# Side-chain swaps in a minibinder against a Nitrospirota SRPBCC protein

The starting design was a helical minibinder of 68 residues, modelled against an SRPBCC domain-containing protein from a Nitrospirota bacterium.

Target: MIIEESIIIKASIEKVWNTFIDIACWDRWNSVINNVKCNEKCMINGRNMRCTFRPFYFPINVNIFINEVKEKEKIVWTANKKGLKAYHEFLFTKNDGGVKVISREEFSGVLSAGSGLFLPVRKMKELTRKFLNDLKEAVEGGLK

Starting design: QTFKEAIVELARRALENSTSETPEARRFRRRIQVALSLLEEDDDDDDDFVLQALYYNVMLLIEVERNQ

This is the structural model for those sequences.
């Protein structure tokens, strides 16, 4: 199963990228992924970050493995939960109006059969859009 | 009684009380059974997503049974 969302952020690629990879500051702007714990301040290829995510009724804890950090172009991470694997790709592309950020998430495992994650796909798309909009607001309005 | 035990008990009672033969009810029962099977695996620290999926489908099954 695939969830793909995108947004246009009216700022430089440098500002978008630096805001995204600065996981130490995610608690300032990210309402979807919270309580980030990592030994590094920024995303580094081959490192883990632990976090909390609230998809519907109650929070879940996720260990995210950072598979690829391609400077100002791409982030890839994976997460494994019992019955579910997630492969998540973020692509950063310069456009005339700023930066296009594409979030593409692929789910596999027994819990991803049929109409999604045994959870409504529309909720997962809404959370992805909220994440991207939070990033947009942080970059365009400045961090608080 | 733990949070996990409470949700599992709710799920078992929902299955026992389910009589609907609609495609929706059968799908929710099947999902509940899959989720319960995963909860029997020995990694209890990794149960939170399964419990969320389980609870959601239990609520859907209960709603379908009320509308029968």
């Amino acid at each position: 199963m695939i969830i793909e969302e995108s947004i246009i952020i009216k700022a430089s690629i440098e500002k978008v990228w630096n805001t995204f990879i600065d996981i130490a500051c995610w608690d300032r702007w990210n309402s979807v992924i919270n309580n980030v714990k990592c030994n590094e301040k920024c995303m580094i290829n081959g490192r883990n970050m632990r976090c909390t995510f609230r998809p519907f009724y109650f929070p879940i804890n996720v260990n995210i493995f950072i598979n690829e950090v391609k400077e100002k172009e791409k982030i890839v991470w994976t997460a494994n939960k019992k019955g579910l694997k997630a492969y998540h790709e973020f692509l950063f592309t310069k456009n005339d109006g700023g930066v296009k950020v594409i979030s593409r998430e692929e789910f596999s495992g027994v819990l991803s059969a049929g109409s999604g994650l045994f959870l409504p796909v529309r909720k997962m798309k809404e959370l992805t859009r909220k994440f991207l909009n939070d990033l947009k607001e942080a970059v365009e309005g400045g961090l608080k | 009684q733990t949070f996990k035990e409470a949700i599992v008990e709710l799920a078992r009672r929902a299955l026992e009380n389910s009589t609907s033969e609609t495609p929706e009810a059968r799908r929710f029962r099947r999902r509940i059974q899959v989720a319960l099977s995963l909860l029997e695996e020995d990694d209890d620290d990794d149960d939170d997503f399964v419990l969320q999926a389980l609870y959601y489908n239990v609520m859907l099954l209960i709603e379908v049974e009320r509308n029968q």

The binder's third helix formed most of the interface. Its F49 lay among target I60, K81, L84, L111 and L119, while its Q52, Y55 and Y56 met the aromatic target loop spanning P55 to F58. Binder D46, D47 and D48 formed salt bridges with target K81 and K82. The second helix rested against target V110, L111 and F118, and the first touched target F58.

All structures and binding effects here are computational estimates, which only experiments could confirm. Swaps always refer to the binder, and each mutant was made from, and compared with, the best design so far.

## The third helix and the aromatic loop

D48V with Y56H was predicted to be strongly deleterious. Valine gave up the aspartate's salt bridge to target K81 and its hydrogen bond to the target N61 backbone. Histidine gained a hydrogen bond to target Y57 but no longer reached target F118, L119 or P120. Either loss could have been responsible.

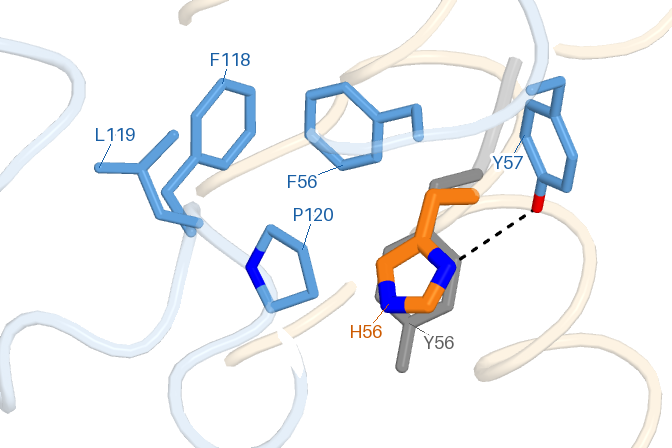
Y56H beside target F56, Y57, F118, L119 and P120, with the old side chain in gray, the new one in orange and target residues in blue. In every panel, a dashed line is a polar contact in that particular model; some don't hold up in repeat predictions, and the text doesn't count them.

The A53G and Y55F mutant was predicted to bind much worse. Phenylalanine kept the contact with target Y57, and the alanine had only grazed target F118 and L119, so local contacts explain little. Glycine may have loosened the helix, and binder V34 did lose its hold on target V110 and F118.

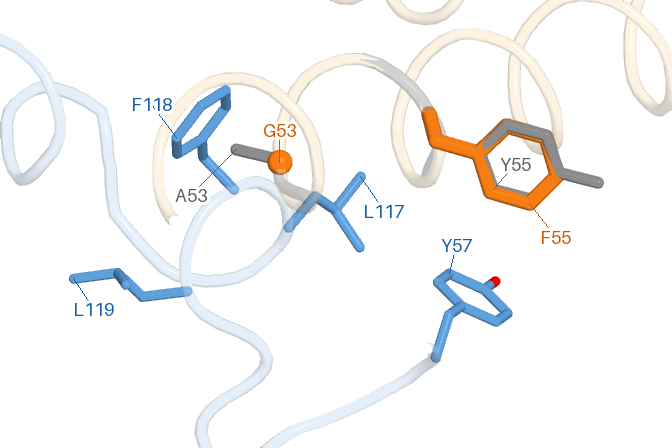
A53G and Y55F with target Y57, L117, F118 and L119.

Predicted binding was greatly reduced by Q52A with Y56R. Alanine could not reproduce the glutamine's hydrogen bonds to the backbone of target Y57 and F58. Arginine retained target F56 and P120 but lost target Y57, F118 and L119, suggesting a poor substitute for a ring on this nonpolar surface.

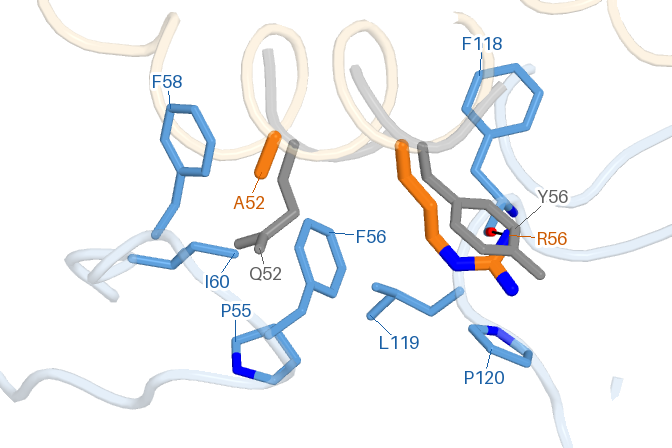
Q52A and Y56R with target P55, F56, F58, F118 and P120.

F49D with Y56F was far inferior by the score. The mutant could not be placed reliably on the target, so its contacts are unknown. Putting a charge into the largely hydrophobic site of binder F49 seems more disruptive than removing a tyrosine hydroxyl, but the swaps were not separated.

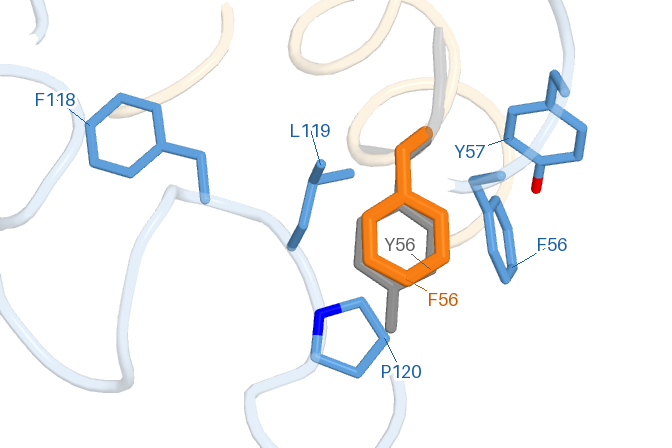
Y56F, laid onto the earlier design's pose, with target F56, Y57, F118, L119 and P120.

Q52D with A53L was predicted to be beneficial. Aspartate kept the hydrogen bonds to the backbone of target Y57 and F58 and added one to that of target F56, as suits a carboxylate facing backbone NH groups. Leucine reached target F56, L111 and P120, apparently filling space that alanine had left open. Binder F49 also gained contact with target P55 and F56. Both swaps were carried forward in what became the best design so far.

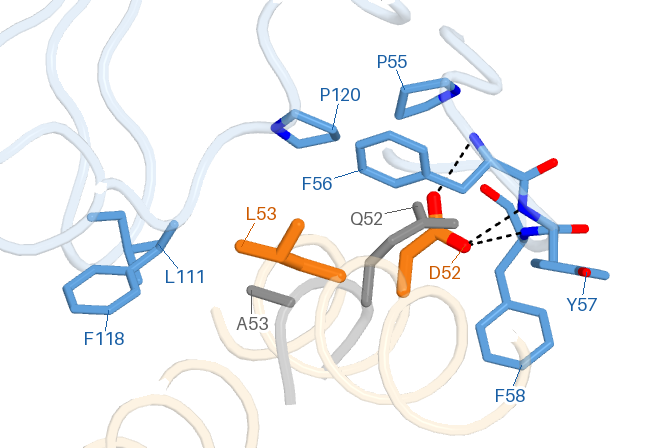
Q52D and A53L with target P55, F56, Y57, F58, L111 and P120.

## The second and third helices and the acidic loop

The R30Y and Y55I mutant was predicted to bind far worse. Binder R30 had rested against target F118, whereas tyrosine only brushed target S115 and G116. Isoleucine still met target Y57 and F58, but binder F49 lost target F56 and binder D52 lost its packing against target Y57. A β-branched side chain may have fitted this part of the helix poorly.

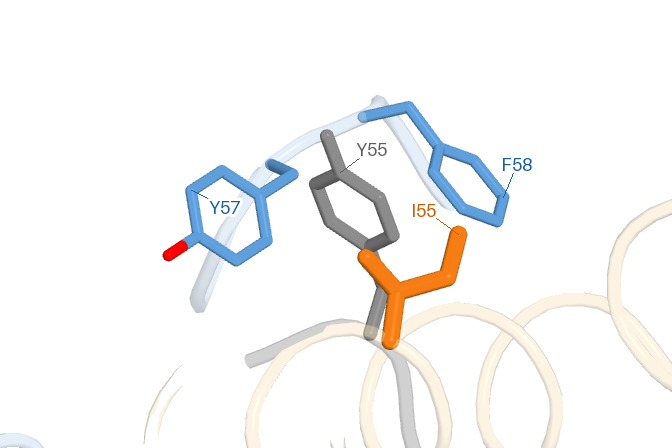
Y55I with target Y57 and F58.

L51Q with L53R was predicted to be highly deleterious, and no dependable binding mode emerged. Binder L51 had been marginal to the interface, while binder L53 sat among target F56, L111 and P120. A charged arginine in that nonpolar site is the more plausible cause.

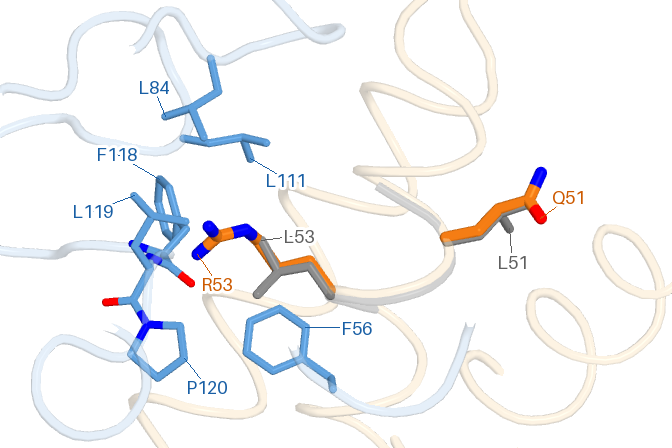
L53R and L51Q, laid onto the earlier design's pose, with target F56, L84, L111, F118 and P120.

Predicted binding fell sharply with R31M and D52L. Methionine lost the arginine's hydrogen bond to the target L117 backbone and most of its contact with target F118. Leucine lay against target P55, F56, F58 and I60, but could not hydrogen-bond to the loop backbone. Both swaps therefore removed polar anchors.

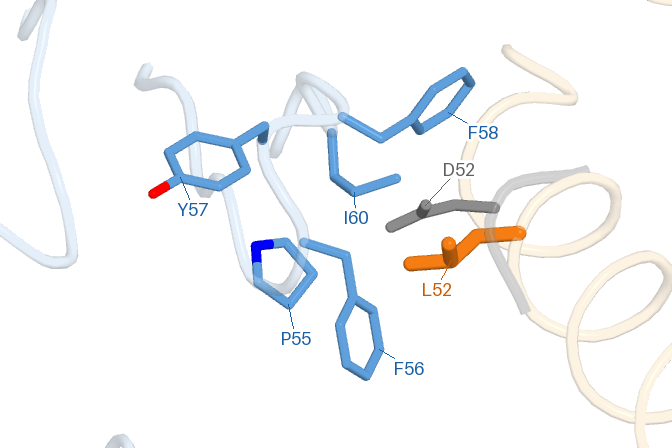
D52L with target P55, F56, Y57, F58 and I60.

R30Y with D43N was predicted to be neutral and was not kept. Here tyrosine preserved the arginine's contact with target F118, and N43 made a backbone hydrogen bond to target K82, which the aspartate had only skimmed. This tolerance of R30Y points to Y55I as the likelier cause of the earlier drop.

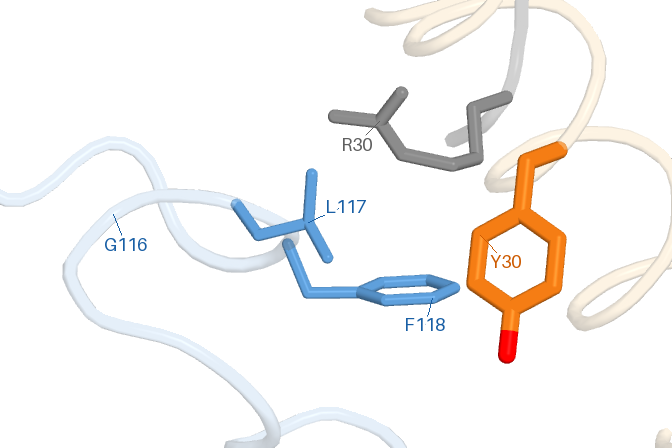
R30Y with target G116, L117 and F118.

The D46N and D48P mutant was markedly inferior by the score. Both salt bridges to target K81 disappeared, although asparagine still bonded to the target K82 backbone. Proline lost the bond to the target N61 backbone, and binder D47 no longer paired with target K82. The lysines appear to favor acidic partners, though proline may also have altered the start of the helix.

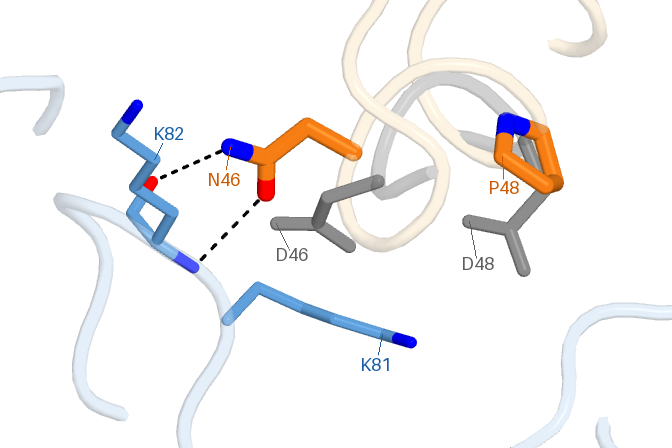
D46N and D48P with target K81 and K82, the old binder laid onto the new pose.

V34K with V50P was predicted to bind much worse. Lysine exchanged the valine's nonpolar contact with target F118 for a hydrogen bond to target S115. At position 50, contact moved from target K82 to K81 and L111. The binder shifted on the target and its D46 lost the salt bridge to target K81, perhaps because proline distorted the helix.

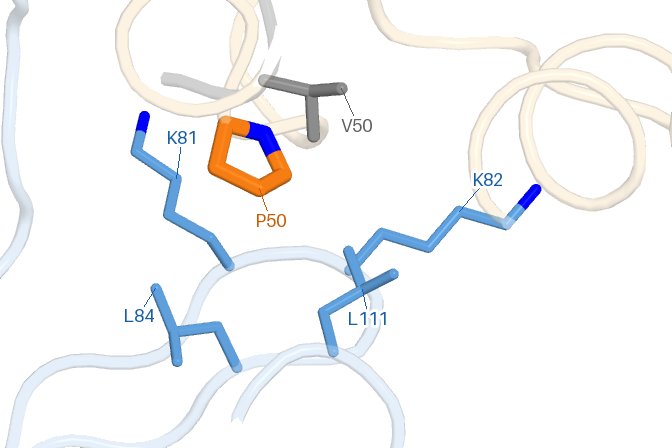
V50P with target K81, K82, L84 and L111.

D52L with M59L greatly reduced predicted binding. Leucine at position 52 again replaced hydrogen bonds with nonpolar contacts, while L59 lost the methionine's contact with target Y57. Binder F49 and L53 both lost target F56. The two D52L mutants together suggest that the loop backbone needs a polar partner, although neither isolated the swap.

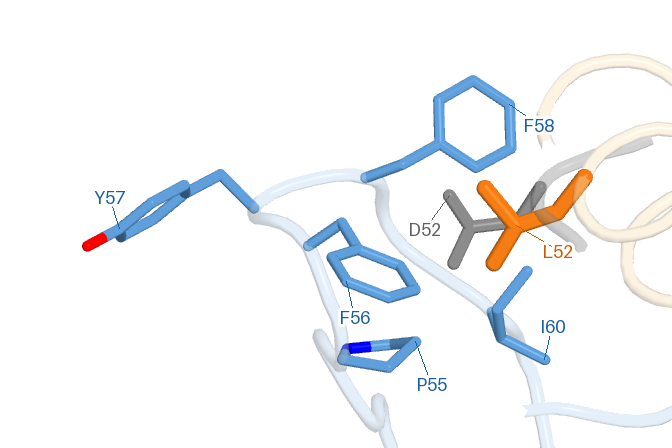
D52L with target P55, F56, Y57, F58 and I60.

D46G with Y56H was predicted to be deleterious. Glycine gave up the salt bridge to target K81 and the hydrogen bond to the target K82 backbone. Histidine stayed against target F56 and Y57 but fell short of P120, and binder F49 lost target P55, F56 and L119. Both swaps plausibly contributed.

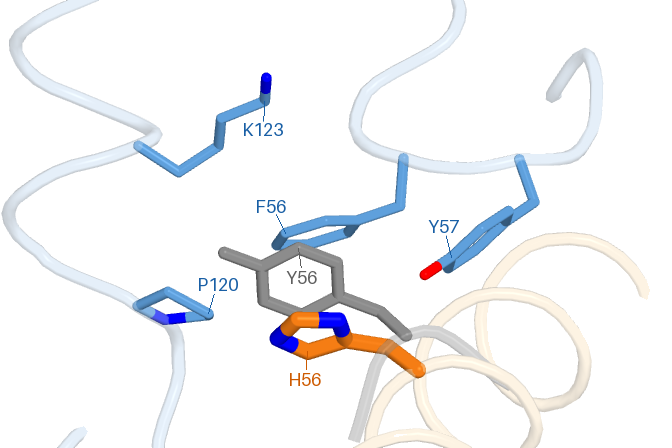
Y56H with target F56, Y57, P120 and K123.

Predicted binding was improved by L51I with N57Y. Isoleucine, like leucine, only grazed target F58. Binder N57 had no persistent target contact in the best design so far, whereas tyrosine lay against target F118 and P120 and hydrogen-bonded to the F118 backbone. The contacts suggest that tyrosine supplied the gain, though it was not tested alone. Both swaps were carried forward.

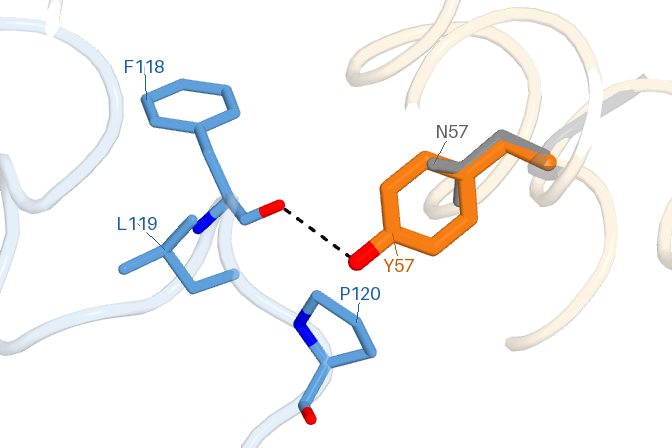
N57Y with target F118, L119 and P120.

## The second helix and the adjoining loop

V34G with D45N left predicted binding essentially unchanged. Glycine lost the valine's contact with target F118, while asparagine touched target K82, where the aspartate had made no lasting contact. These effects may have been small or may have cancelled, and the mutant was not kept.

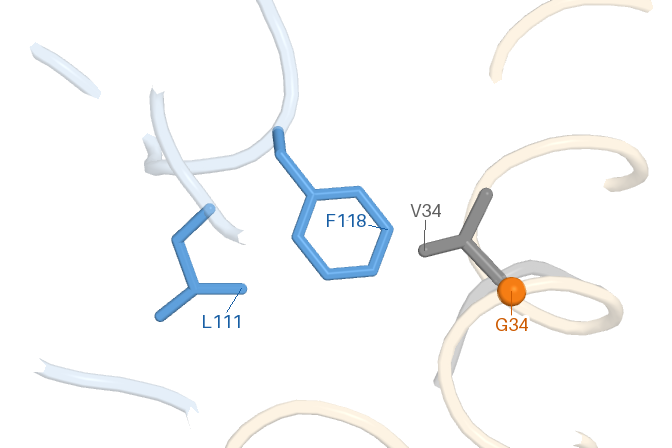
V34G with target L111 and F118.

The L38F and D45N mutant was comparable by the score and was not adopted. Phenylalanine retained the leucine's contacts with target V110 and L111 and added packing and a backbone hydrogen bond to target K82. This time N45 made no stable contact. Losses elsewhere, including binder L53 with target L111 and binder Y57 with target F118, may have offset the additions.

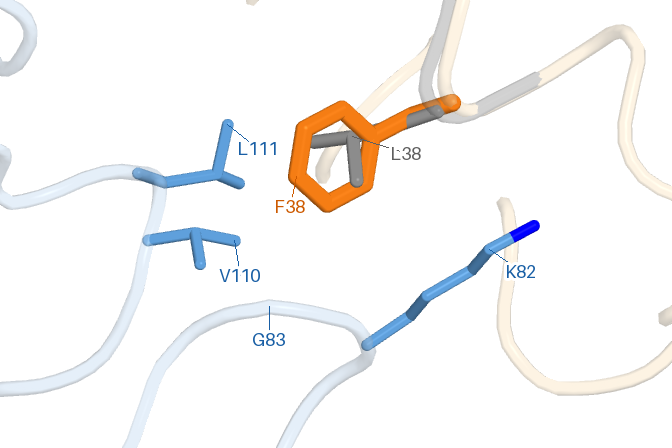
L38F with target K82, G83, V110 and L111.

E24A with D42S was predicted to be neutral and was also set aside. Neither original residue engaged the target consistently, and of the replacements only serine came near it, at target K82. Binder Y57 lost contact with target P120 without evident cost.

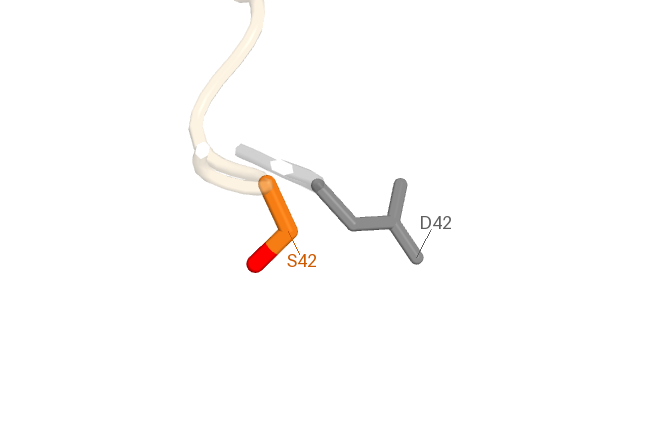
D42S, with no target residue close enough to be drawn.

## The interface as a whole

The best design overall carried L51I, Q52D, A53L and N57Y. It was predicted to bind better than the starting design, with a confidently modelled interface.

Final design: QTFKEAIVELARRALENSTSETPEARRFRRRIQVALSLLEEDDDDDDDFVIDLLYYYVMLLIEVERNQ

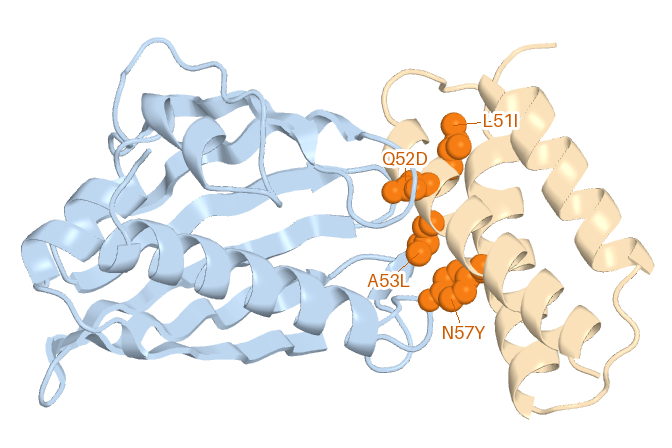
The final complex, with the target in pale blue, the binder in pale orange and the side chains that differ from the start as orange spheres.

Since all swaps came in pairs, the preferences of single positions are inferred. The predictions favor a hydrophobic core on the binder's third helix, with F49 reaching target I60, L84, L111 and L119, and L53 meeting target F56, L111 and P120. Tyrosines at binder positions 55, 56 and 57 suit the surface formed by target F56, Y57, F58, F118 and P120. They also favor a hydrogen-bond acceptor such as aspartate at binder position 52, facing the aromatic loop's backbone, and acids at binder positions 46 to 48, facing target K81 and K82.

The predictions argue against charge at binder positions 49 and 53, nonpolar residues at 52, and replacing the tyrosines at 55 and 56. They likewise disfavor removing the acids at 46 and 48 or placing proline or glycine in the third helix. Binder positions 24, 30, 38, 42, 43 and 45 appeared more permissive, as did 34 when changed to glycine.